# Antibody Fv variants against a bacterial growth inhibitor

The target is a bacterial growth inhibitor: MTSTVELGEVYVCVFPFTSGQAAKARPVLVLMDLGPDCLVCRITSVPHRGFLDLPVANWQEAGLEKPSTIRLSRLVTVEKPLLRLRIGRLAREDFDRVRALWNEKFRL

The starting Fv, with heavy (HC) and light (LC) chains each numbered sequentially: VH: EVQLVQSGAEVKKPGASVKVSCKASGYTFIYYYYHWVRQAPGQGLEWIGGISPQFDETIYRRKFQGRVTMTADTSTSTVYMELSSLRSEDTAVYYCARLAYDEGNYWGQGTLVTVSS VL: DVQVTQSPSSLSASVGDRVTITCRSSQSLQAEYNGDLLSWYLHKPGKAPQLLIYEASTRKSGVPDRFSGSGSGTDFTLTISSLQPEDFATYYCMQYDSNRITFGQGTKVEIK

Computed backbone of the complex, before any changes:
């Protein structure tokens, strides 16, 4: 199996560092393949409503078990082995909304 | 809301093959992973393999590699497991399941496969 | 392949007893995070397995409070604080990683 990930895929990621007490598995959205690493953002079942939060309209199509929110404010670069399970891919409509929100808000 | 309904019991002779079906109810069939798990009499649960219709991807436990084939038919929302070259130790109840890392957890009712001469 | 070993293989207990079952995972990569991918199941003859605990310690919705999970790294524990008549069953830990599943050998909890 190739180590390549594709933009828009949804993985379960296990984060090793921040608390040290109990790691939490989180669904993440793949944003960029960086070679040995990957840029991702978190997906959560908590209905956050910040300006960088986007509800997943077709969450079942993304392989999720609950209504979920994409949190573009929660970007992280992770080593690819921490992407433990591939669970789905965003529906085109959801990905288009992610692209639009990204292109609107992430201007330097 | 997800239901998994399996085909009925089978009696087979050693050396034959068996194909068990598992029909999923719901409009989410292709987006999830489906697994086959068996339990032989007096034994524990044993994972056989899994299939993703969306990614057209199968993964088999090495013990079964070469004897098992899993397929999916998206038009009928059905996954299949075929086990060939049957032996008496393949007598078991075979379950299909849609499983996730979290609380997503749905099992079929089980299919008894008996291998006897 | 990941190996998952449970102990004990069986135990006898009375209604009201506290029961503890342990599970050890051989997962080599990122072992300290195996708990996020470890689940506990209850299985009775003639019925499909029932999920009790996922992510080592999170109780599935609808599962009674007497069931709790703990542990991290390679060592995990299922505890039943006060055994009920419906709890006599076989219990399995399960690890789900890289789209592969491994069950422990099972622990049969029998009435004393």
């Amino acid at each position: 199996m190739t180590s390549t990930v594709e933009l828009g895929e949804v993985y379960v990621c296990v984060f090793p560092f921040t608390s040290g007490q109990a790691a939490k598995a989180r669904p993440v959205l793949v944003l960029m393949d960086l070679g040995p690493d990957c840029l991702v953002c978190r997906i959560t079942s908590v209905p956050h409503r910040g300006f960088l939060d986007l509800p997943v309209a077709n969450w079942q199509e993304a392989g999720l078990e609950k209504p979920s929110t994409i949190r573009l404010s929660r970007l992280v670069t992770v080593e690819k082995p921490l992407l433990r399970l591939r669970i789905g891919r965003l529906a085109r409509e959801d990905f288009d909304r992610v692209r639009a929100l990204w292109n609107e808000k992430f201007r330097l | 809301e997800v239901q998994l309904v399996q085909s009925g019991a089978e009696v087979k002779k050693p050396g034959a093959s068996v194909k068990v079906s598992c029909k999923a109810s719901g409009y989410t069939f292709i987006y999830y992973y489906y697994h086959w798990v068996r339990q032989a009499p007096g034994q524990g649960l044993e994972w056989i393999g899994g299939i993703s219709p969306q990614f057209d991807e199968t993964i088999y436990r090495r013990k079964f590699q070469g004897r098992v084939t899993m397929t999916a038919d998206t038009s009928t929302s059905t996954v299949y497991m075929e086990l060939s070259s049957l032996r008496s130790e393949d007598t078991a109840v075979y379950y299909c399941a849609r499983l996730a890392y979290d609380e997503g957890n749905y099992w079929g009712q089980g299919t008894l496969v008996t291998v006897s001469s | 392949d990941v190996q998952v070993t449970q102990s004990p293989s069986s135990l006898s207990a009375s209604v009201g007893d506290r029961v503890t079952i342990t599970c050890r995972s051989s997962q080599s990569l990122q072992a300290e995070y195996n708990g996020d991918l470890l689940s506990w199941y209850l299985h009775k003859p003639g019925k499909a397995p029932q999920l009790l605990i996922y992510e080592a310690s999170t109780r599935k919705s609808g599962v009674p409070d007497r069931f709790s999970g703990s542990g991290s790294g390679t060592d995990f524990t299922l505890t039943i604080s006060s055994l009920q008549p419906e709890d006599f069953a076989t219990y399995y830990c399960m690890q789900y990683d890289s789209n592969r599943i491994t069950f422990g050998q099972g622990t049969k909890v029998e009435i004393k």

Every structure and outcome here comes from computational prediction, and nothing has been measured in the lab.

## CDR-L3 and the target strand at R84

Round 1 makes LC S98G in CDR-L3, and the variant ranks far below the starting design, our initial reference. The serine's main chain hydrogen bonds to the main chain of target R84. With glycine, the Fv cannot be placed reliably on the target, so there are no new contacts to read. Glycine could in principle make the same bond, which suggests that the trouble lies in a more flexible loop.

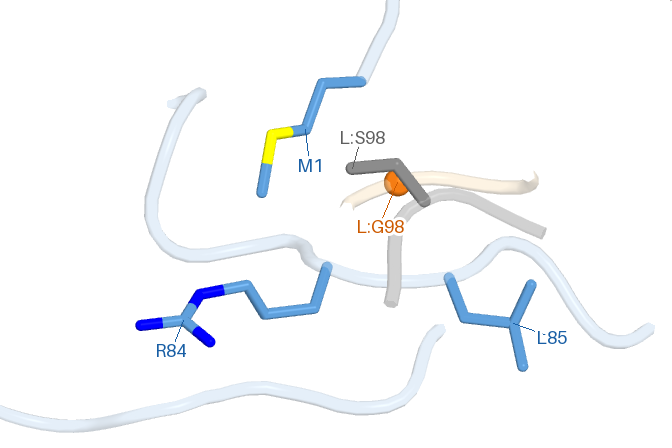
LC S98G beside target R84 and L85, with the old side chain in gray, the new one in orange and target residues in blue. Only one of the repeated predictions is pictured each time, with dashes for its possible hydrogen bonds; only those that persist from model to model count as bonds in the text.

Round 2 pairs LC S98L with HC Y106G in CDR-H3, a combination predicted to be severely damaging. Again the complex is too uncertain to interpret. Leucine may be too bulky where the loop meets the target R84 backbone. HC Y106 only grazes target E65, but its ring could be supporting CDR-H3 itself. Either mutation might be responsible.

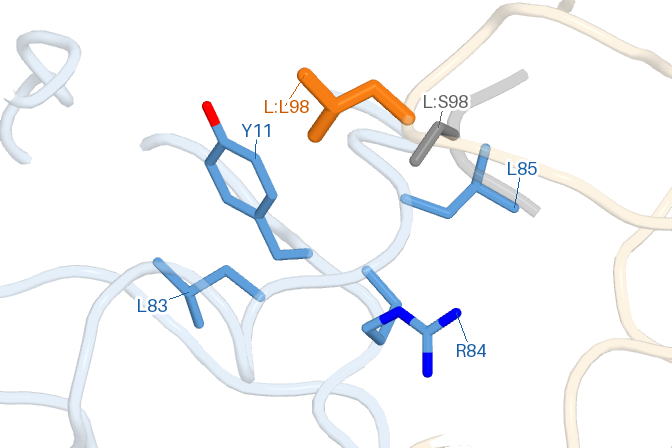
LC S98L with target Y11, L83, R84 and L85.

## Contacts around target E65, R84 and the Q60 helix

In round 3, HC R98F in CDR-H3 and LC L37W in CDR-L1 together rank much lower. In the reference, HC R98 forms a salt bridge with target E65 and LC L37 rests against target R84. Phenylalanine cannot pair with a carboxylate, and tryptophan may crowd a space that suits leucine. Both are only inferences, since the variant yields no dependable binding mode.

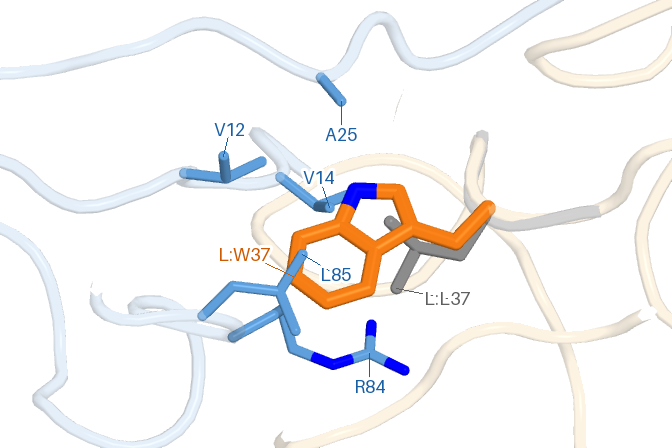
LC L37W, superposed on the reference pose, with target V12, V14, A25, R84 and L85.

Round 4 tries HC Y31R in CDR-H1 with HC Q54W in CDR-H2, and the predicted damage is large. HC Y31 lies against Q60 and E61 on a short target helix, while HC Q54 just brushes target E61, G88 and R89. An arginine near E61 looks reasonable on charge alone, but no trustworthy arrangement emerges to show such a pairing. The long arginine or the bulky indole may fit poorly here. The starting design remains the reference.

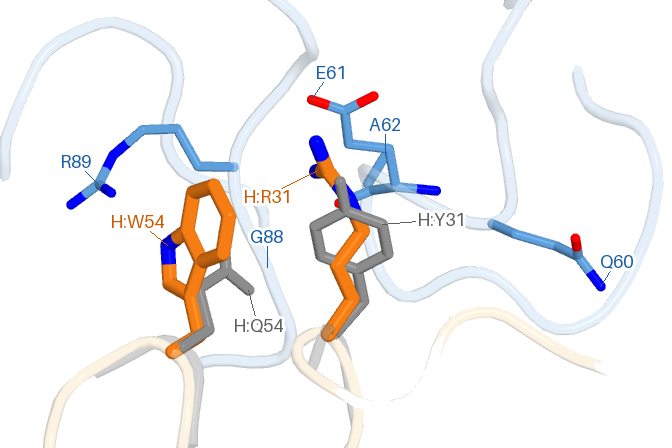
HC Y31R and HC Q54W, superposed on the reference pose, near target Q60, E61, G88 and R89.

## CDR-L1 between target A25 and L82

Round 5 introduces LC D36A in CDR-L1, which ranks higher and becomes the reference. The aspartate sat against target K24 and A25 and hydrogen bonded to their backbone. Alanine gives up that bonding but touches a wider patch, comprising target V14, A23, K24 and A25. Nearby, LC E55 now meets target K24 and bonds to the A25 backbone, and HC Y101 reaches target P27.

The patch is largely apolar, so it probably accepts a methyl group more readily than a carboxylate that must shed water. The gain comes even though LC Y33 loses target A23 and LC S98 loses its backbone bond to target R84. Loss of that bond alone is therefore unlikely to explain round 1.

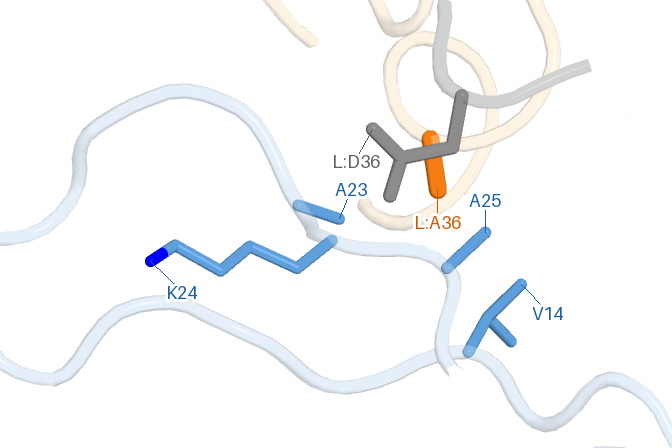
LC D36A against target V14, A23, K24 and A25.

Round 6 adds LC Q30Y in the same loop, and it is predicted to be advantageous. In the current reference, the glutamine hydrogen bonds to target R84. Tyrosine instead bonds to target E79 and lies against E79, P81 and L82. Its mixed chemistry seems to suit the site, offering a ring to the proline and leucine and a hydroxyl to the acid. The reference now carries LC Q30Y and LC D36A.

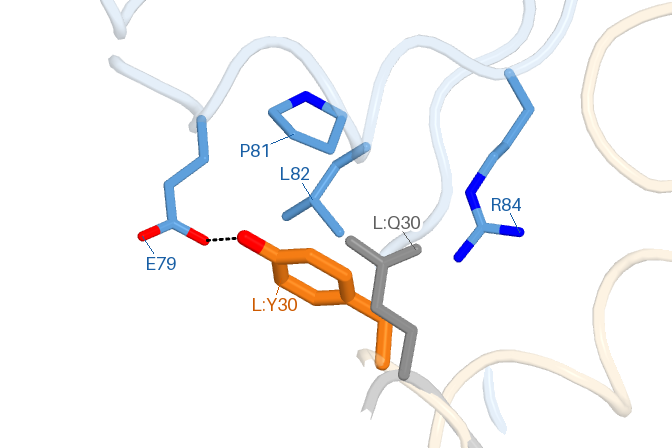
LC Q30Y among target E79, P81, L82 and R84.

## CDR-H1 on the Q60 helix

Round 7 combines HC Y31S with HC F55D in CDR-H2 and ranks far lower. The mutations remove the tyrosine ring from target Q60 and E61 and the phenylalanine ring from target R86 and G88, leaving the Fv without a well-defined placement. Aspartate might have paired with R86, but HC E57 already serves that role in the starting complex, and an acid cannot replace a flat packing surface. How the cost divides between the mutations is unknown.

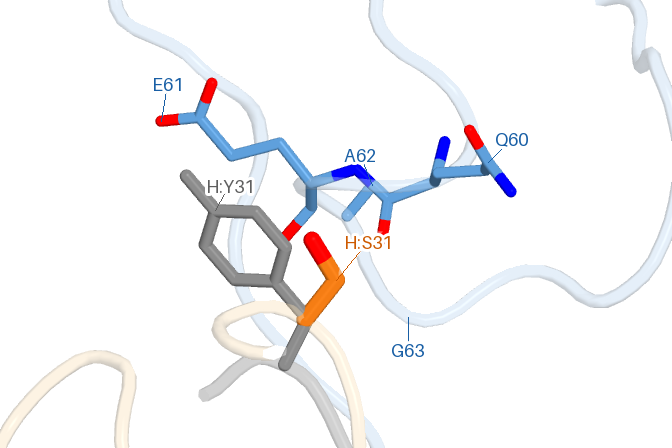
HC Y31S beside target Q60, E61, A62 and G63.

HC Y31N, alone in round 8, ranks lower than the reference. Asparagine stays in contact with target E61 but no longer covers Q60. The likely reading is that this smaller polar side chain surrenders part of the tyrosine's packing and gains nothing in exchange.

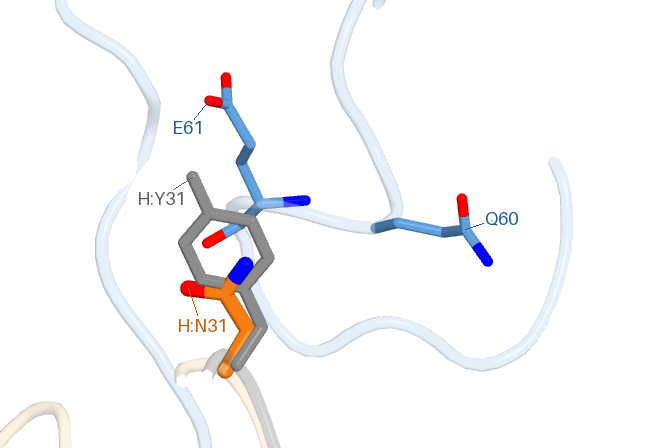
HC Y31N next to target Q60 and E61.

## The target's V14 patch and E65

Round 9 makes LC A36R, which is predicted to be damaging. Arginine touches target A23 and hydrogen bonds to its backbone, but abandons the alanine's contacts with V14, K24 and A25. Packing is also lost between HC Y101 and target P27, LC Y30 and target E79, and LC E55 and target K24. A new bond from LC N99 to the target R86 backbone evidently does not compensate. With both aspartate and arginine ranking below alanine, this position appears to prefer something small and uncharged.

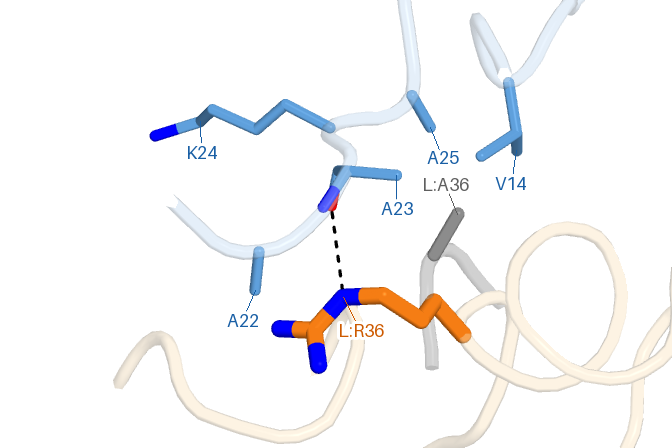
LC A36R with target V14, A22, A23, K24 and A25.

In round 10, LC A36V together with HC G104D in CDR-H3 ranks much lower. Valine keeps the same target partners as alanine. HC G104 hardly reached target E65, whereas the aspartate presses against it, bringing negative charges together. Elsewhere, LC E55 loses a salt bridge to target R26, while HC F55 gains contact with target R89 and LC N99 bonds to the target R86 backbone. Repulsion at E65 is the most obvious suspect, but valine is not tested alone and cannot be cleared.

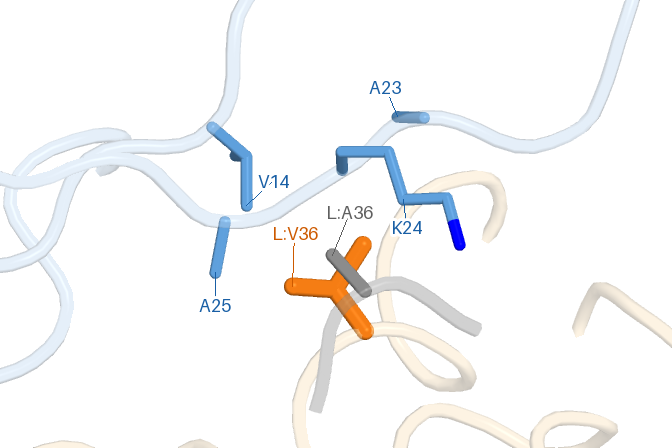
LC A36V against target V14, A23, K24 and A25.

## CDR-H1 along target Q60 to L64

Round 11 brings HC Y31G together with LC L29E in CDR-L1. The pair ranks higher, and both mutations enter the reference. Glycine gives up the ring's packing on target Q60 and E61, but its main chain now hydrogen bonds to that of target G63. HC T28 also settles against target Q60 and E61, with a bond from its own backbone to Q60. LC Y30 loses its packing on target E79.

Removing the side chain may let CDR-H1 approach closely enough to trade ring packing for backbone bonding, a compensation that asparagine did not obtain. Neither leucine nor glutamate at LC 29 touches the target consistently, so contacts say nothing about its role, and the credit belongs to the pair.

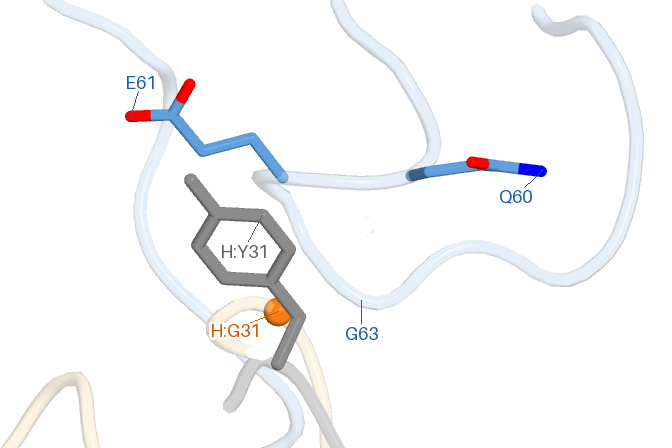
HC Y31G beside target Q60, E61 and G63.

Round 12 tests HC G31D with HC E57D in CDR-H2, and this is predicted to be strongly damaging. HC D57 preserves the salt bridge to target R86 despite its shorter reach. HC D31 lies against target Q60 and E61 in place of the backbone bond to G63, and HC T28 loses its hydrogen bonding to Q60 and its contact with E61. Added packing of LC Y30 on target E79 and LC L37 on target A25 does not rescue the variant. This fits the idea that a side chain at HC 31 obstructs the close approach, although the shortened acid at HC 57 may contribute.

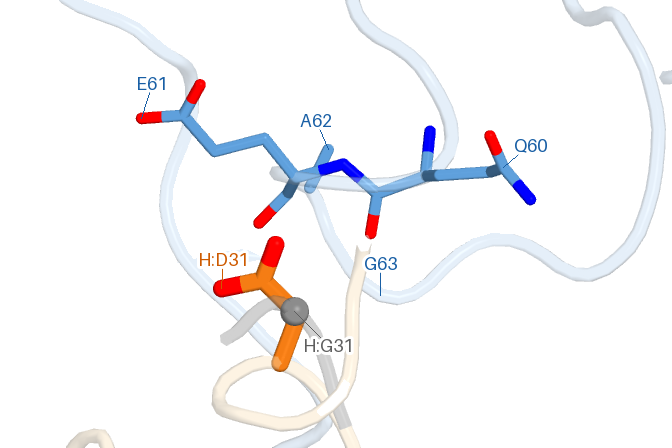
HC G31D with target Q60, E61, A62 and G63.

HC Y27S, in round 13, is predicted to be tolerated, ranking about level with the reference. Tyrosine and serine alike only skim target Q60, so the ring at this CDR-H1 position seems to add little to the interface. The mutation is not carried forward.

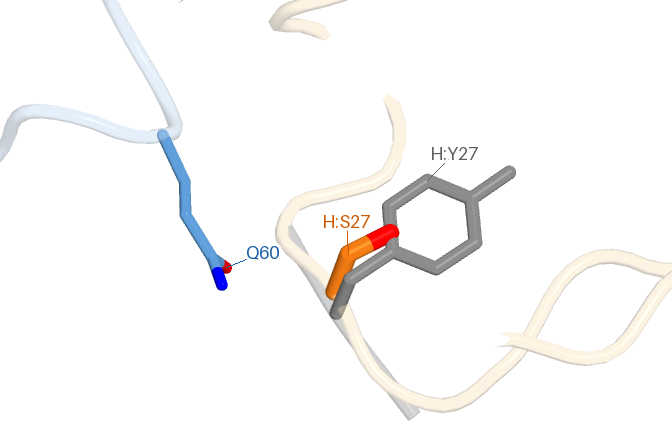
HC Y27S near target Q60.

Round 14 makes HC T28D and HC Y32R, both in CDR-H1, and the variant ranks far lower. HC D28 still touches target Q60 and E61 and bonds to the E61 backbone, but it forfeits the threonine's hydrogen bonding to Q60 and puts its charge beside the E61 carboxylate. HC R32 contacts target Q60 and bonds to the backbone of Q60 and L64, without the tyrosine's packing on G63.

The changes spread: HC G31 loses its bond to target G63, and HC Y33 loses its bond to target R86 and its contact with I87. In return, HC Q54 meets target G88 and LC Y30 again lies against target E79.

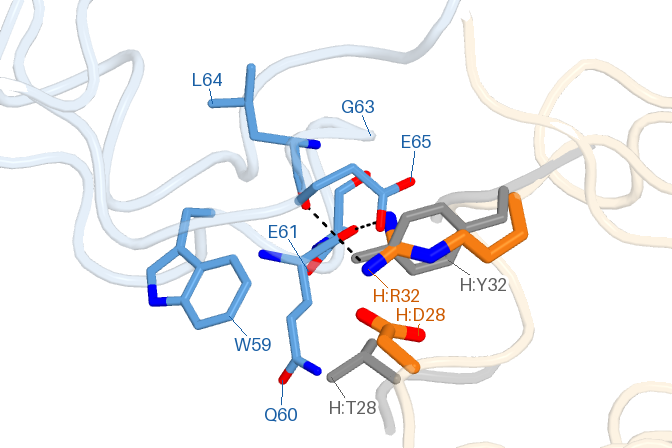
HC T28D and HC Y32R along the target segment from W59 to E65.

Round 15 isolates HC Y32R, which ranks lower, though less severely than the pair. Arginine keeps the bond to the target L64 backbone but lacks the ring's contact with Q60 and G63. HC G31 and HC Y33 suffer the same losses as before, while HC Y27 gains contact with target Q60 and HC Q54 with target G88. The ring therefore seems to help seat its neighbours, which a hydrogen bond alone does not achieve. The larger drop in round 14 suggests an additional cost from HC T28D, plausibly through repulsion by target E61.

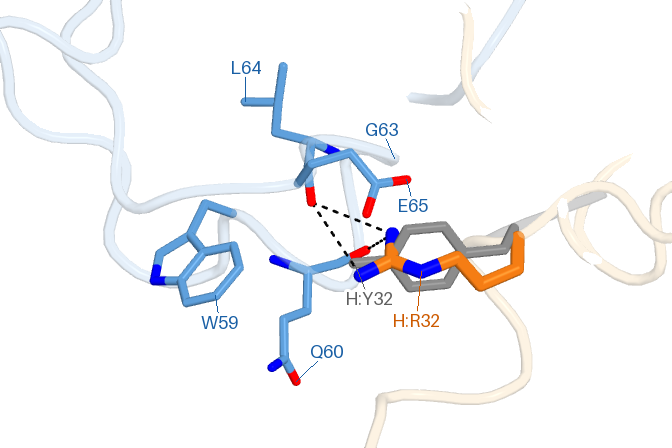
HC Y32R with target W59, Q60, G63, L64 and E65.

## CDR-H3 over target V12 and A25

Round 16 makes HC Y101K in CDR-H3, a mutation predicted to be highly damaging. Lysine touches target V12 and A25 just as tyrosine does, so the identity of its partners does not explain the drop. The losses appear in the light chain, where LC A36 parts from target V14 and A23 and LC E55 loses its bond to the target A25 backbone. HC Q54 picks up target G88. A flexible, charged side chain is probably a poor substitute for a ring on this apolar surface, and may fail to support the adjacent light-chain loops.

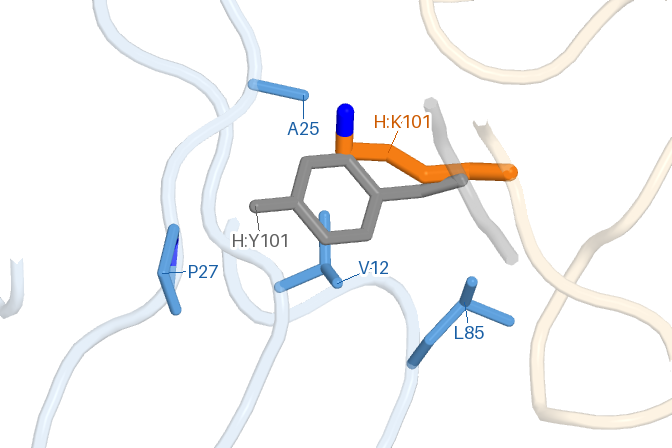
HC Y101K over target V12, A25, P27 and L85.

## The whole interface

The best design overall is the reference from round 11. It carries HC Y31G, LC L29E, LC Q30Y and LC D36A, ranks far above the start, and has a confidently predicted interface.

Its sequence is: VH: EVQLVQSGAEVKKPGASVKVSCKASGYTFIGYYYHWVRQAPGQGLEWIGGISPQFDETIYRRKFQGRVTMTADTSTSTVYMELSSLRSEDTAVYYCARLAYDEGNYWGQGTLVTVSS VL: DVQVTQSPSSLSASVGDRVTITCRSSQSEYAEYNGALLSWYLHKPGKAPQLLIYEASTRKSGVPDRFSGSGSGTDFTLTISSLQPEDFATYYCMQYDSNRITFGQGTKVEIK

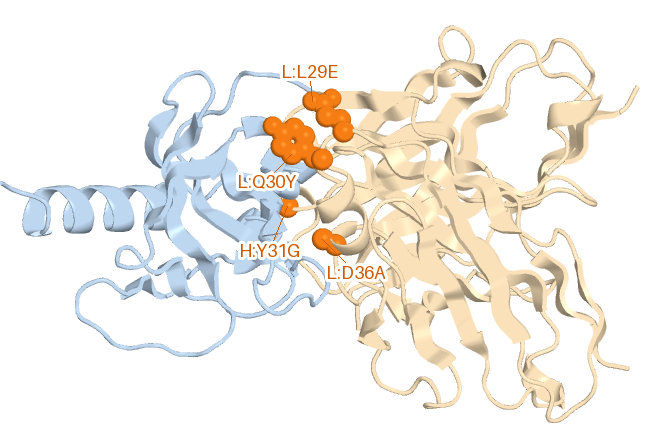
The final complex, with the target in pale blue, the Fv in pale orange and side chains that differ from the start as orange spheres.

On the target's apolar patch around V12, V14 and A25, the predictions favor an aromatic ring at HC 101 and a small, uncharged residue at LC 36, with LC Y33 covering target V14 to P16 alongside. They favor tyrosine at LC 30, where it can lie on target P81 and L82 while bonding to E79.

Along target Q60 to L64, they favor a closely seated CDR-H1: a neutral hydrogen-bonding threonine at HC 28, glycine at HC 31 (seen only together with LC L29E) and tyrosine at HC 32. HC 27 can do without its ring.

The higher-ranking designs also retain serine at LC 98 and leucine at LC 37 against target R84, HC F55 and HC E57 around target R86, and HC R98 paired with target E65. Of these, only LC 98 is mutated alone, so support for the others is less direct. The predictions argue against charged residues on the apolar patch, acids close to target E61 or E65, glycine at LC 98, and exchanging the rings at HC 32 and HC 101 for long basic side chains.